Q: A tryptophan sits on a target loop, beside a stretch of leucine, phenylalanine and methionine. The target is a DUF192 domain-containing protein from Coriobacteriaceae, possibly just one domain of it, and the binder is a 91-residue minibinder.

Target: MSFKYDIPCVATTRSGAEVPLSLRAAKTFRDKAIGYMGARSIAKFCGTVYSRGRSFHTLFMRIPVDVCWIGRFDPSNQSWPVVSLDASVAPWRILFAPRGAVGGIEVAPGTFTESDRPLLIRRLD

Starting binder: DELEEYLENLEEEDEDDKYEVSIDELDYAEELAKRFIKIDPKQGKLALKFIKKIKKKVKKNKNKNYKKYKKHITDVIKFLEKELIKYEKNQ

A model of the two together, with the target as the first chain:
């Protein structure tokens, strides 16, 4: 399964490291409903942004996923603040947004660590 | 862009059946999961357990708002239908 990851981004972590990302936006109801269900892999440094959503799930996933909980997009910085990270979330879990999160970004597992979590994800386009 | 995202969120919250997951939907999901076991036994059994857990919660406590379970069950149904159709096309 191949998605079009057409949103170049960079995450800045707690240590100041910059991690390049290629994201796709979940635009349609089907994109939001299906997500990565059934996926056997997610391309390295790739993921999907859900601008709005207070609950995600990993039902039918065959692999874990990193979940970055994000706040509202800040157009002055062209970025999402990252509220928290759930690293390597196992399949068949239901997740609820922490306080301050309005959406989330699912990325390939192992993209981030909790000890050096992302703080900000900036669009480069 | 923010307006488009706001409208998309309204559409999600305007999803059908705002009140509860119907037993008919859960029975349908259960049927799909049983058929899916023949294609992917591990995922099908997990889906069946999930659906049965939701059925128990719906029957046990009708006074709670199960709107979030409706969305999860809808996702499960859409995925199972997609996979069963795909399997049938590859027969």
């Amino acid at each position: 399964m191949s998605f079009k990851y057409d949103i170049p981004c960079v995450a800045t972590t707690r240590s100041g490291a910059e991690v390049p990302l290629s994201l796709r936006a979940a635009k349609t109801f089907r994109d939001k409903a299906i997500g990565y269900m059934g996926a056997r892999s997610i391309a390295k440094f790739c993921g999907t942004v859900y601008s709005r959503g207070r609950s995600f799930h990993t039902l039918f996933m065959r692999i874990p996923v990193d979940v970055c909980w994000i706040g509202r997009f800040d157009p002055s910085n062209q970025s999402w603040p990252v509220v928290s990270l759930d690293a390597s979330v196992a399949p068949w879990r239901i997740l609820f947004a922490p306080r301050g999160a309005v959406g989330g970004i699912e990325v390939a597992p192992g993209t981030f660590t909790e000890s050096d979590r992302p703080l900000l994800i900036r669009r480069l386009d | 862009d923010e307006l488009e995202e706001y409208l998309e969120n309204l559409e999600e919250e305007d999803e059908d059946d705002k009140y509860e997951v119907s037993i008919d939907e859960l029975d349908y999901a259960e049927e799909l999961a049983k058929r899916f076991i023949k294609i992917d036994p591990k995922q099908g059994k997990l889906a069946l357990k999930f659906i049965k857990k939701i059925k128990k919660k719906v029957k046990k406590n009708k006074n709670k708002n199960y709107k979030k379970y409706k969305k999860h069950i809808t996702d499960v149904i859409k995925f199972l239908e997609k996979e069963l159709i795909k399997y049938e096309k590859n027969q």

How do they meet?

A: Mainly through binder helices 4 and 5. The binder's Gln43, Ala47, Val76, Phe79 and Leu80 surround target Phe60, while its Leu46 and Phe50 lie against that tryptophan, Trp92. Every structure and outcome here is computed, and none of these binders has been made or measured. Each mutant is compared with the baseline, the best design up to that point.

Q: What happens with N9Q, E13Q, L46Y and D75R?

A: The mutant ranks worse and has no reliable pose. In the baseline, binder Glu13 forms a salt bridge with target Arg54, and Asp75 hydrogen-bonds to target His57. Glutamine removes one charge and arginine reverses the other, but none of the four replacements can be singled out.

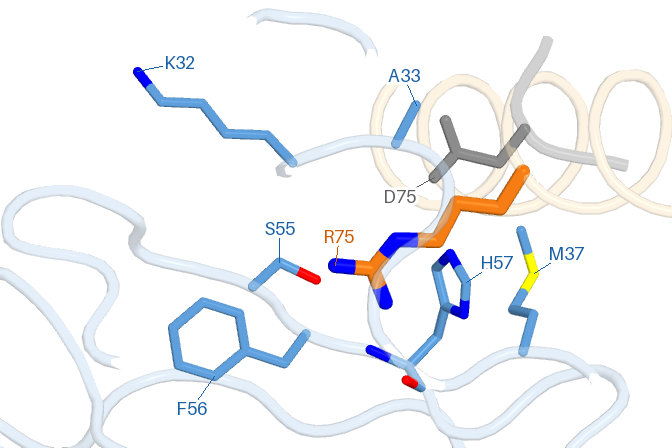
D75R overlaid on the earlier pose near target Ala33, Met37 and His57, with the old side chain gray, the new one orange and target residues blue. Here and below, any dashes link polar atoms that lie close in one sampled model; some don't hold up in repeat predictions, and the text doesn't count them.

Q: And E8F, E13D, A47E and K78R?

A: They are predicted to impair binding severely, leaving the pose uncertain. A47E puts a charge where the binder meets the ring of target Phe60, a plausible cost. The shorter Asp13 might also struggle to reach target Arg54.

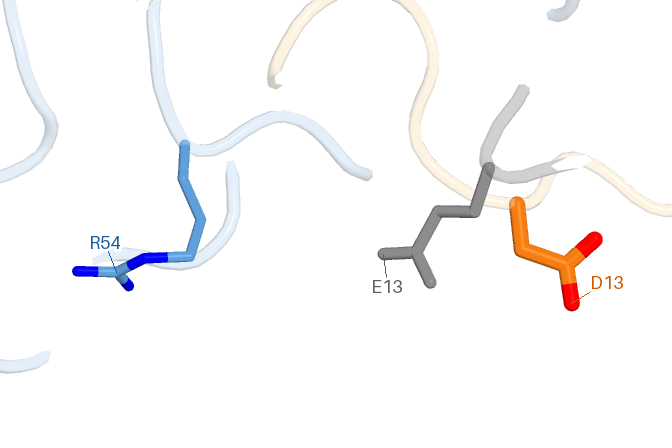
E13D beside target Arg54.

Q: What does A47W do alone?

A: It gives a far poorer predicted binder, with no convincing placement on the target. Binder Ala47, in helix 4, touches target Phe60 with just a methyl group, so there is probably no room for tryptophan's double ring.

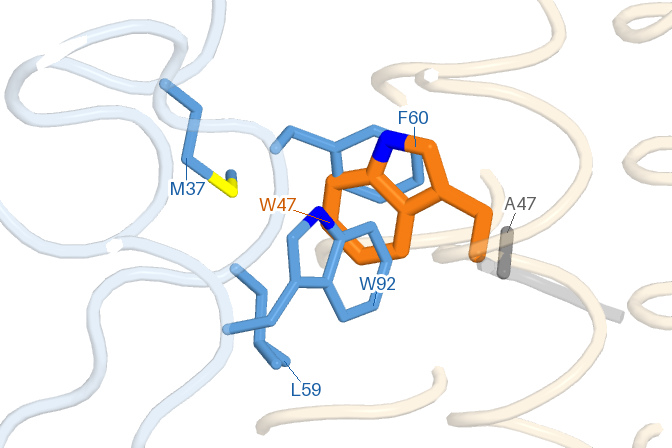
A47W overlaid on the earlier pose, among target Met37, Leu59, Phe60 and Trp92.

Q: How about A47Y with F50H?

A: This pair ranks far worse, again without a dependable pose. Tyrosine may crowd binder position 47 as tryptophan seems to. Histidine also puts a smaller, polar ring where binder Phe50 covers the hydrophobic target residues Leu59, Trp92 and Ile94.

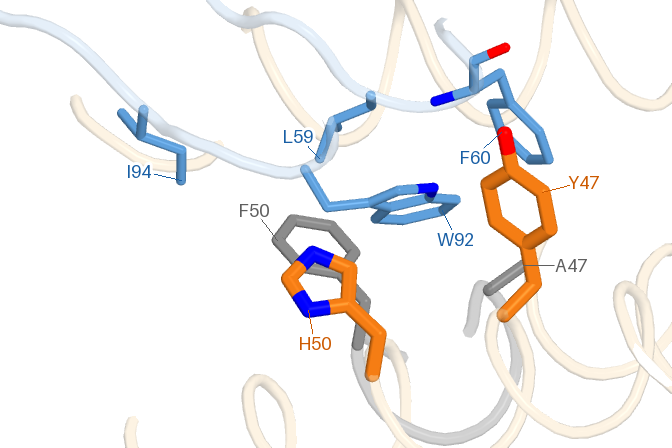
F50H and A47Y overlaid on the earlier pose, with target Leu59, Phe60, Trp92 and Ile94.

Q: What comes of E5Q, L46V, F50T and D75L?

A: The combination is far inferior by the score, and its pose is unresolved. Valine and threonine shorten both binder side chains that lie on target Trp92, and these beta-branched residues suit a helix less well. Leu75 cannot make aspartate's hydrogen bond to target His57, though its own effect is hidden among the others.

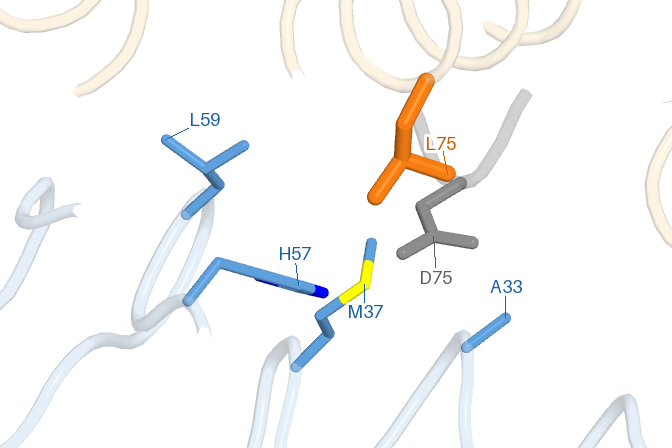
D75L near target Ala33, Met37, His57 and Leu59.

Q: What about F79Y, in helix 5?

A: It is predicted to improve binding and becomes the baseline. Binder Tyr79 rests on target Met37, Gly38 and Phe60 just as phenylalanine does, so the contacts give no clear role to its hydroxyl. Binder Lys82 is no longer close to target Arg30, which may ease repulsion between positive charges.

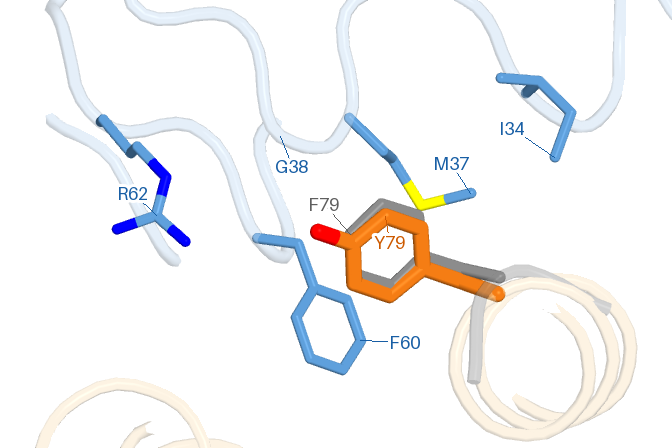
F79Y with target Ile34, Met37, Gly38, Phe60 and Arg62.

Q: And L80Y, next door?

A: That replacement is predicted to destabilize the complex greatly, and no trustworthy pose emerges. Binder Leu80 is among the side chains enclosing target Phe60. A longer, rigid ring probably fits that enclosure badly.

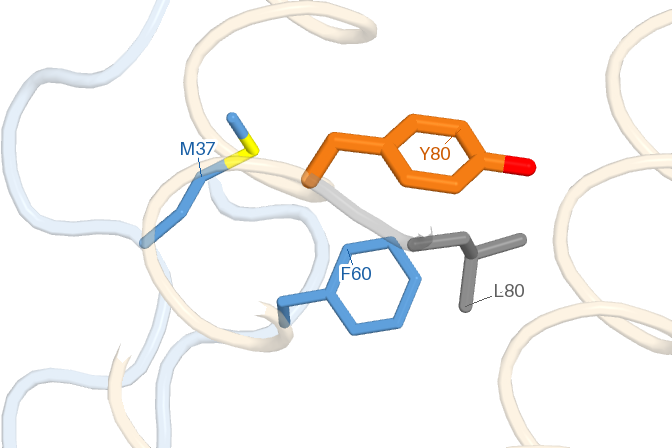
L80Y overlaid on the earlier pose beside target Met37 and Phe60.

Q: How do D1E, E13R, E15K and L80I fare?

A: They make a poorer predicted binder. Binder positions 1, 13 and 15 have no lasting target contact before or after. Ile80 still meets target Phe60, but the pose shifts and binder Asp75 leaves target Ala33. Isoleucine's different branching could be responsible, as could the two charge reversals.

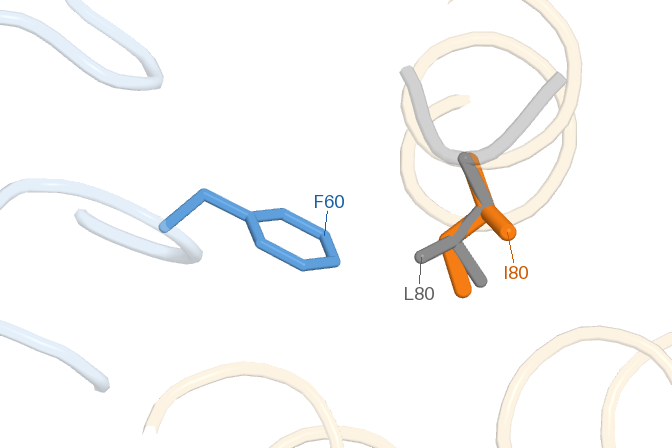
L80I against target Phe60.

Q: What is the result of E4Y, L7F, L46N and D75I?

A: The mutant is a far better predicted binder, and all four replacements enter the baseline. The pose shifts, and binder positions 4 and 7 in helix 1, previously without steady contacts, engage a target helix. Tyr4 lies against target Arg30, Asp31 and Ile34, hydrogen-bonding to Asp31 and through backbone to Arg30. Phe7 covers target Arg30, Ile34 and Met37.

Binder Ile75 gives up aspartate's hydrogen bond and instead packs against target Ala33, Met37 and His57, while Asn46 keeps the contact with target Trp92. The added hydrophobic burial is a likely reason for the gain, but the credit belongs to the set.

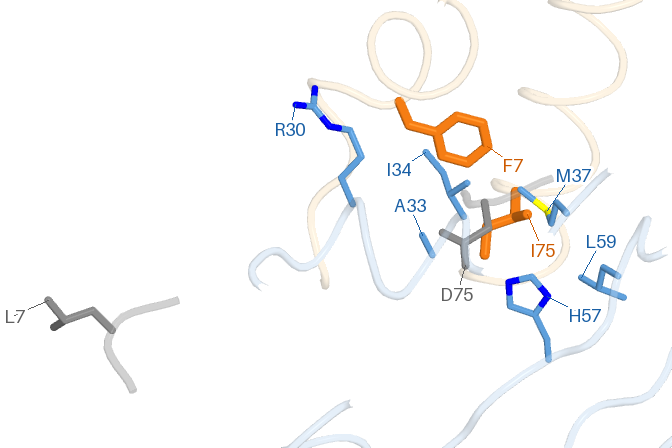
D75I and L7F with target Arg30, Ala33, Ile34, Met37, His57 and Leu59.

Q: What do E12S and D16L do?

A: Together they are predicted to stabilize the complex, and both are kept. Binder Leu16, in helix 2, reaches target Phe29, with which aspartate has no steady contact, while Ser12 only grazes it. Binder Glu13 now also lies against that ring and forms a salt bridge with target Lys32. Covering the aromatic surface plausibly outweighs the lost contact between binder Ala47 and target Phe60.

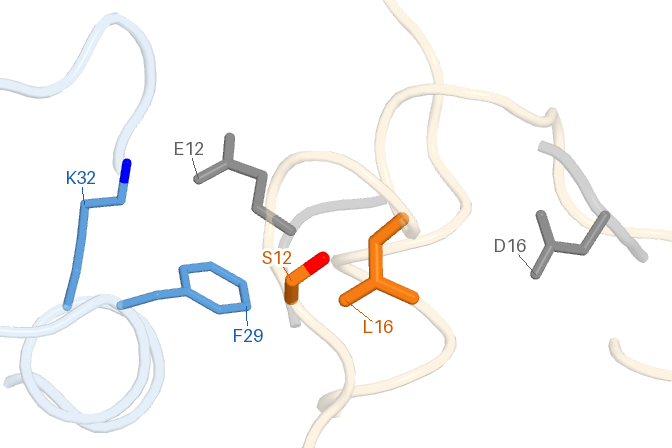
E12S and D16L near target Phe29 and Lys32.

Q: And E8A?

A: The ranking is about the same, so the baseline stands. Either side chain at this binder loop position merely brushes target Arg30, suggesting that the charge contributes little. Binder Ala47 regains target Phe60 without evident benefit.

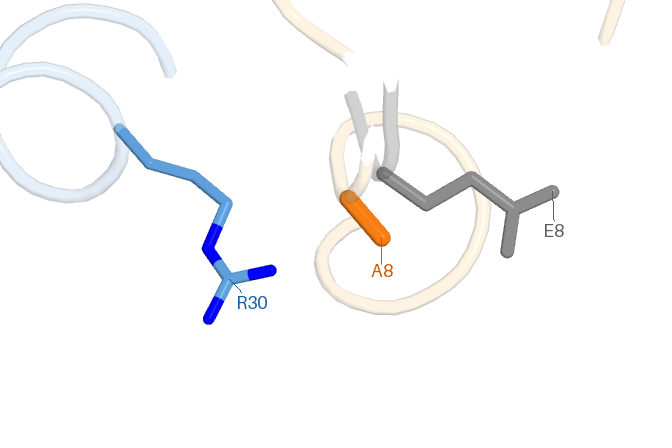
E8A beside target Arg30.

Q: What about F7W, N46Y, A47S and L80F?

A: The mutant ranks far worse. Binder Trp7 keeps target Arg30 and Ile34 but loses Met37, which binder Leu3 also leaves. Tyr46 and Ser47 still touch target Trp92, and Phe80 still touches target Phe60. Uncovering the methionine may matter, and a ring at binder position 80 is again suspect, but neither effect is isolated.

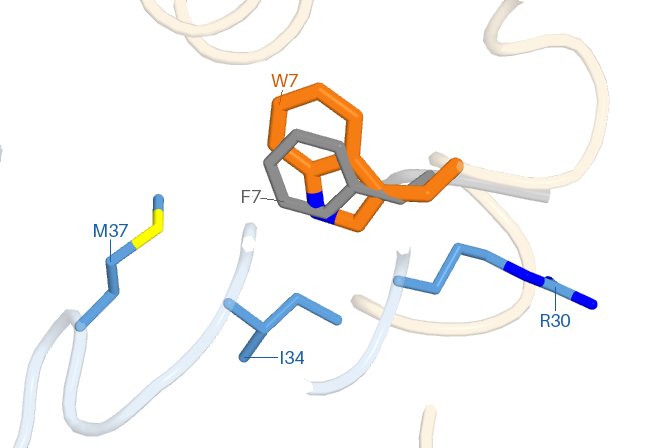
F7W with target Arg30, Ile34 and Met37.

Q: How does K67R compare?

A: It leaves predicted binding essentially unchanged and is not adopted. Lysine and arginine both offer a long, positively charged side chain, and either rests on target Phe96 from binder helix 5. Binder Ile75 loses target Met37 at no apparent cost.

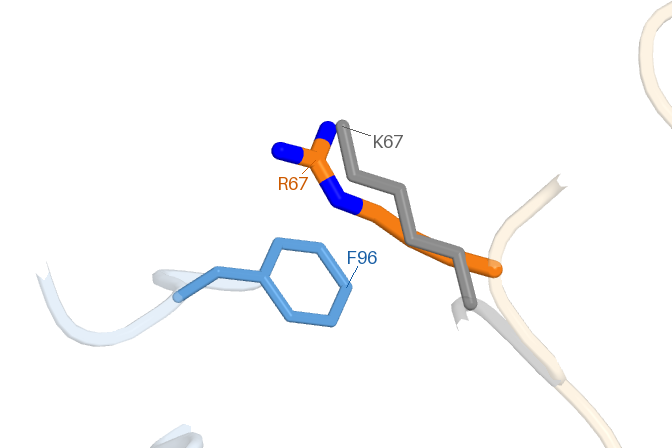
K67R beside target Phe96.

Q: What happens with E13D and F50Y?

A: This mutant is inferior by the score. Binder Asp13 preserves both the contact with target Phe29 and the salt bridge to Lys32. Tyr50 keeps target Leu59 and Trp92 but loses Ile94, as does binder Tyr69. A few new contacts elsewhere do not compensate. The hydroxyl may be unwelcome in this hydrophobic patch, although E13D could contribute.

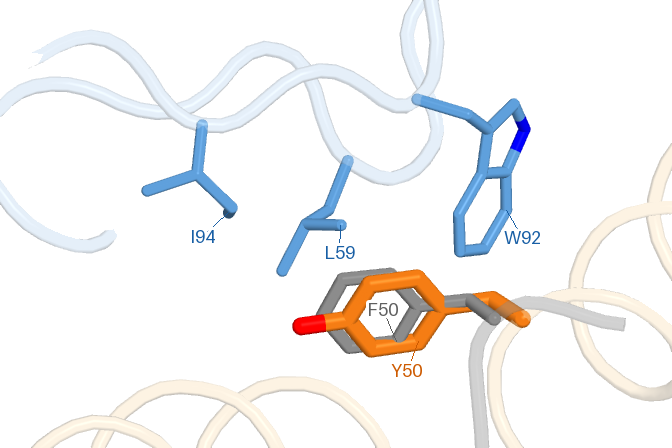
F50Y among target Leu59, Trp92 and Ile94.

Q: And I75V by itself?

A: It is predicted to impair binding. One carbon shorter, binder Val75 retains target Met37 but no longer reaches Ala33 or His57. Binder Tyr4 also loses its hydrogen bond to target Asp31, and Tyr69 its contact with target Ile94. Valine seems too small to fill the space.

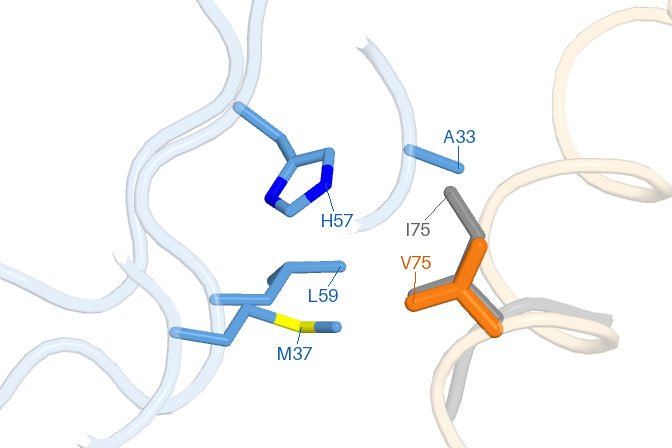
I75V with target Ala33, Met37, His57 and Leu59.

Q: What about I75M?

A: It ranks about level with the baseline, so isoleucine stays. Binder Met75 reaches target Ala33 and His57, though not Met37. Set beside valine, this suggests that a hydrophobic side chain here needs sufficient reach, and that touching target Met37 matters less.

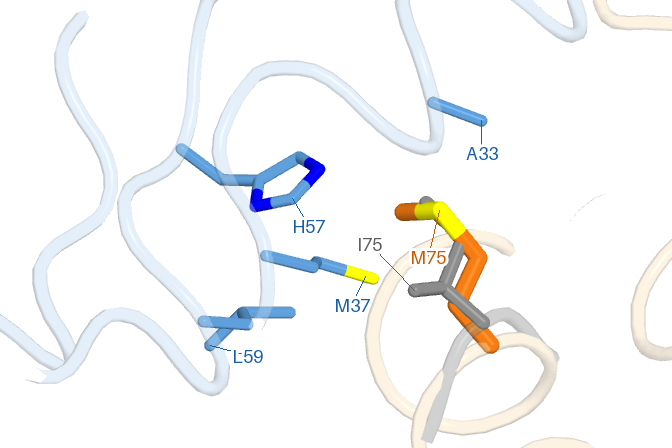
I75M with target Ala33, Met37, His57 and Leu59.

Q: How do D27N, Y66R, K70H and H72F turn out?

A: The mutant is superior by the score and becomes the baseline. Binder positions 27, 66 and 70 make no steady target contact in either form. Phe72 keeps histidine's contacts with target Leu59 and Ile94 and adds His57, while binder Ile75 leaves target Met37. A nonpolar ring suits that largely hydrophobic surface, making H72F the likeliest contributor, though indirect effects of the others remain possible.

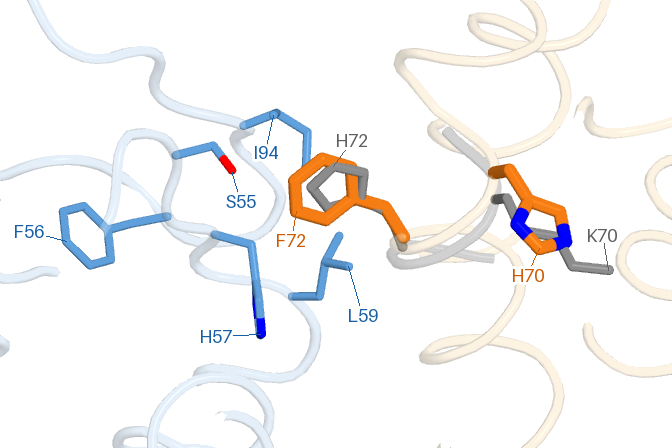
H72F and K70H near target Ser55, Phe56, His57, Leu59 and Ile94.

Q: And L16W, Q43V, N46I and F72D?

A: They are predicted to destabilize the complex severely, and the binder has no credible pose. Its Gln43 hydrogen-bonds to target Trp92 and the backbone of Phe60, which valine's side chain cannot do. Asp72 brings a charge to the spot where phenylalanine covers target Leu59 and Ile94. Either could be costly, as could the changed shapes against target Phe29 and Trp92.

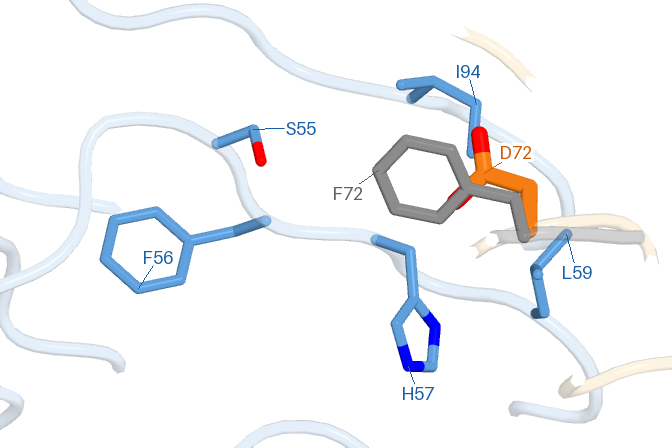
F72D overlaid on the earlier pose near target Ser55, Phe56, His57, Leu59 and Ile94.

Q: Which design is best overall?

A: The one carrying E4Y, L7F, E12S, D16L, D27N, L46N, Y66R, K70H, H72F, D75I and F79Y. It ranks far better than the start, and its interface is predicted with confidence.

Final binder: DELYEYFENLESEDELDKYEVSIDELNYAEELAKRFIKIDPKQGKNALKFIKKIKKKVKKNKNKNRKKYHKFITIVIKYLEKELIKYEKNQ

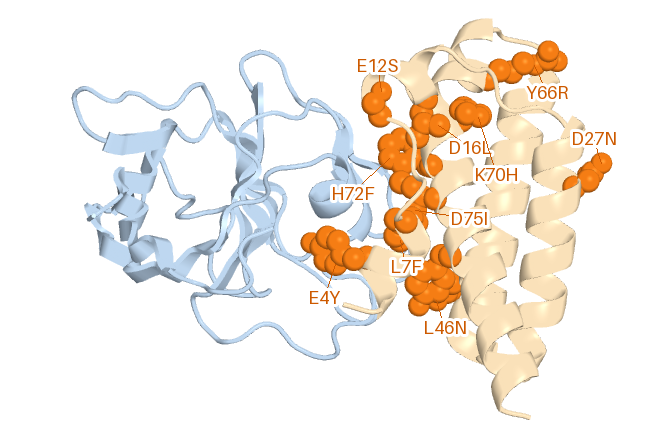
The whole final complex, with the target pale blue, the binder pale orange and side chains that differ from the start as orange spheres.

Q: What does this target want from a binder?

A: The predictions favor broad, closely fitted hydrophobic coverage. Around target Phe60, that means binder Val76, Tyr79 and Leu80. Nonpolar rings at binder positions 50 and 72 cover target Leu59 and Ile94, with Phe50 also meeting Trp92 beside a small Ala47. Position 75 does best with isoleucine or methionine reaching target Ala33.

The favored designs extend this coverage with binder Tyr4 and Phe7 around target Arg30 and Ile34, and Leu16 on target Phe29. They retain polar anchors too: binder Gln43 hydrogen-bonds to target Trp92 and the Phe60 backbone, while binder Glu13 and Asp40 pair with target Lys32 and Arg62.

The clearest things to avoid, each from a single replacement, are tryptophan at binder position 47, tyrosine at 80 and valine at 75. Less certainly, because they come with other replacements, the predictions disfavor polar side chains at 50, negative charge at 47 or 72, tryptophan at 7 and the loss of Gln43.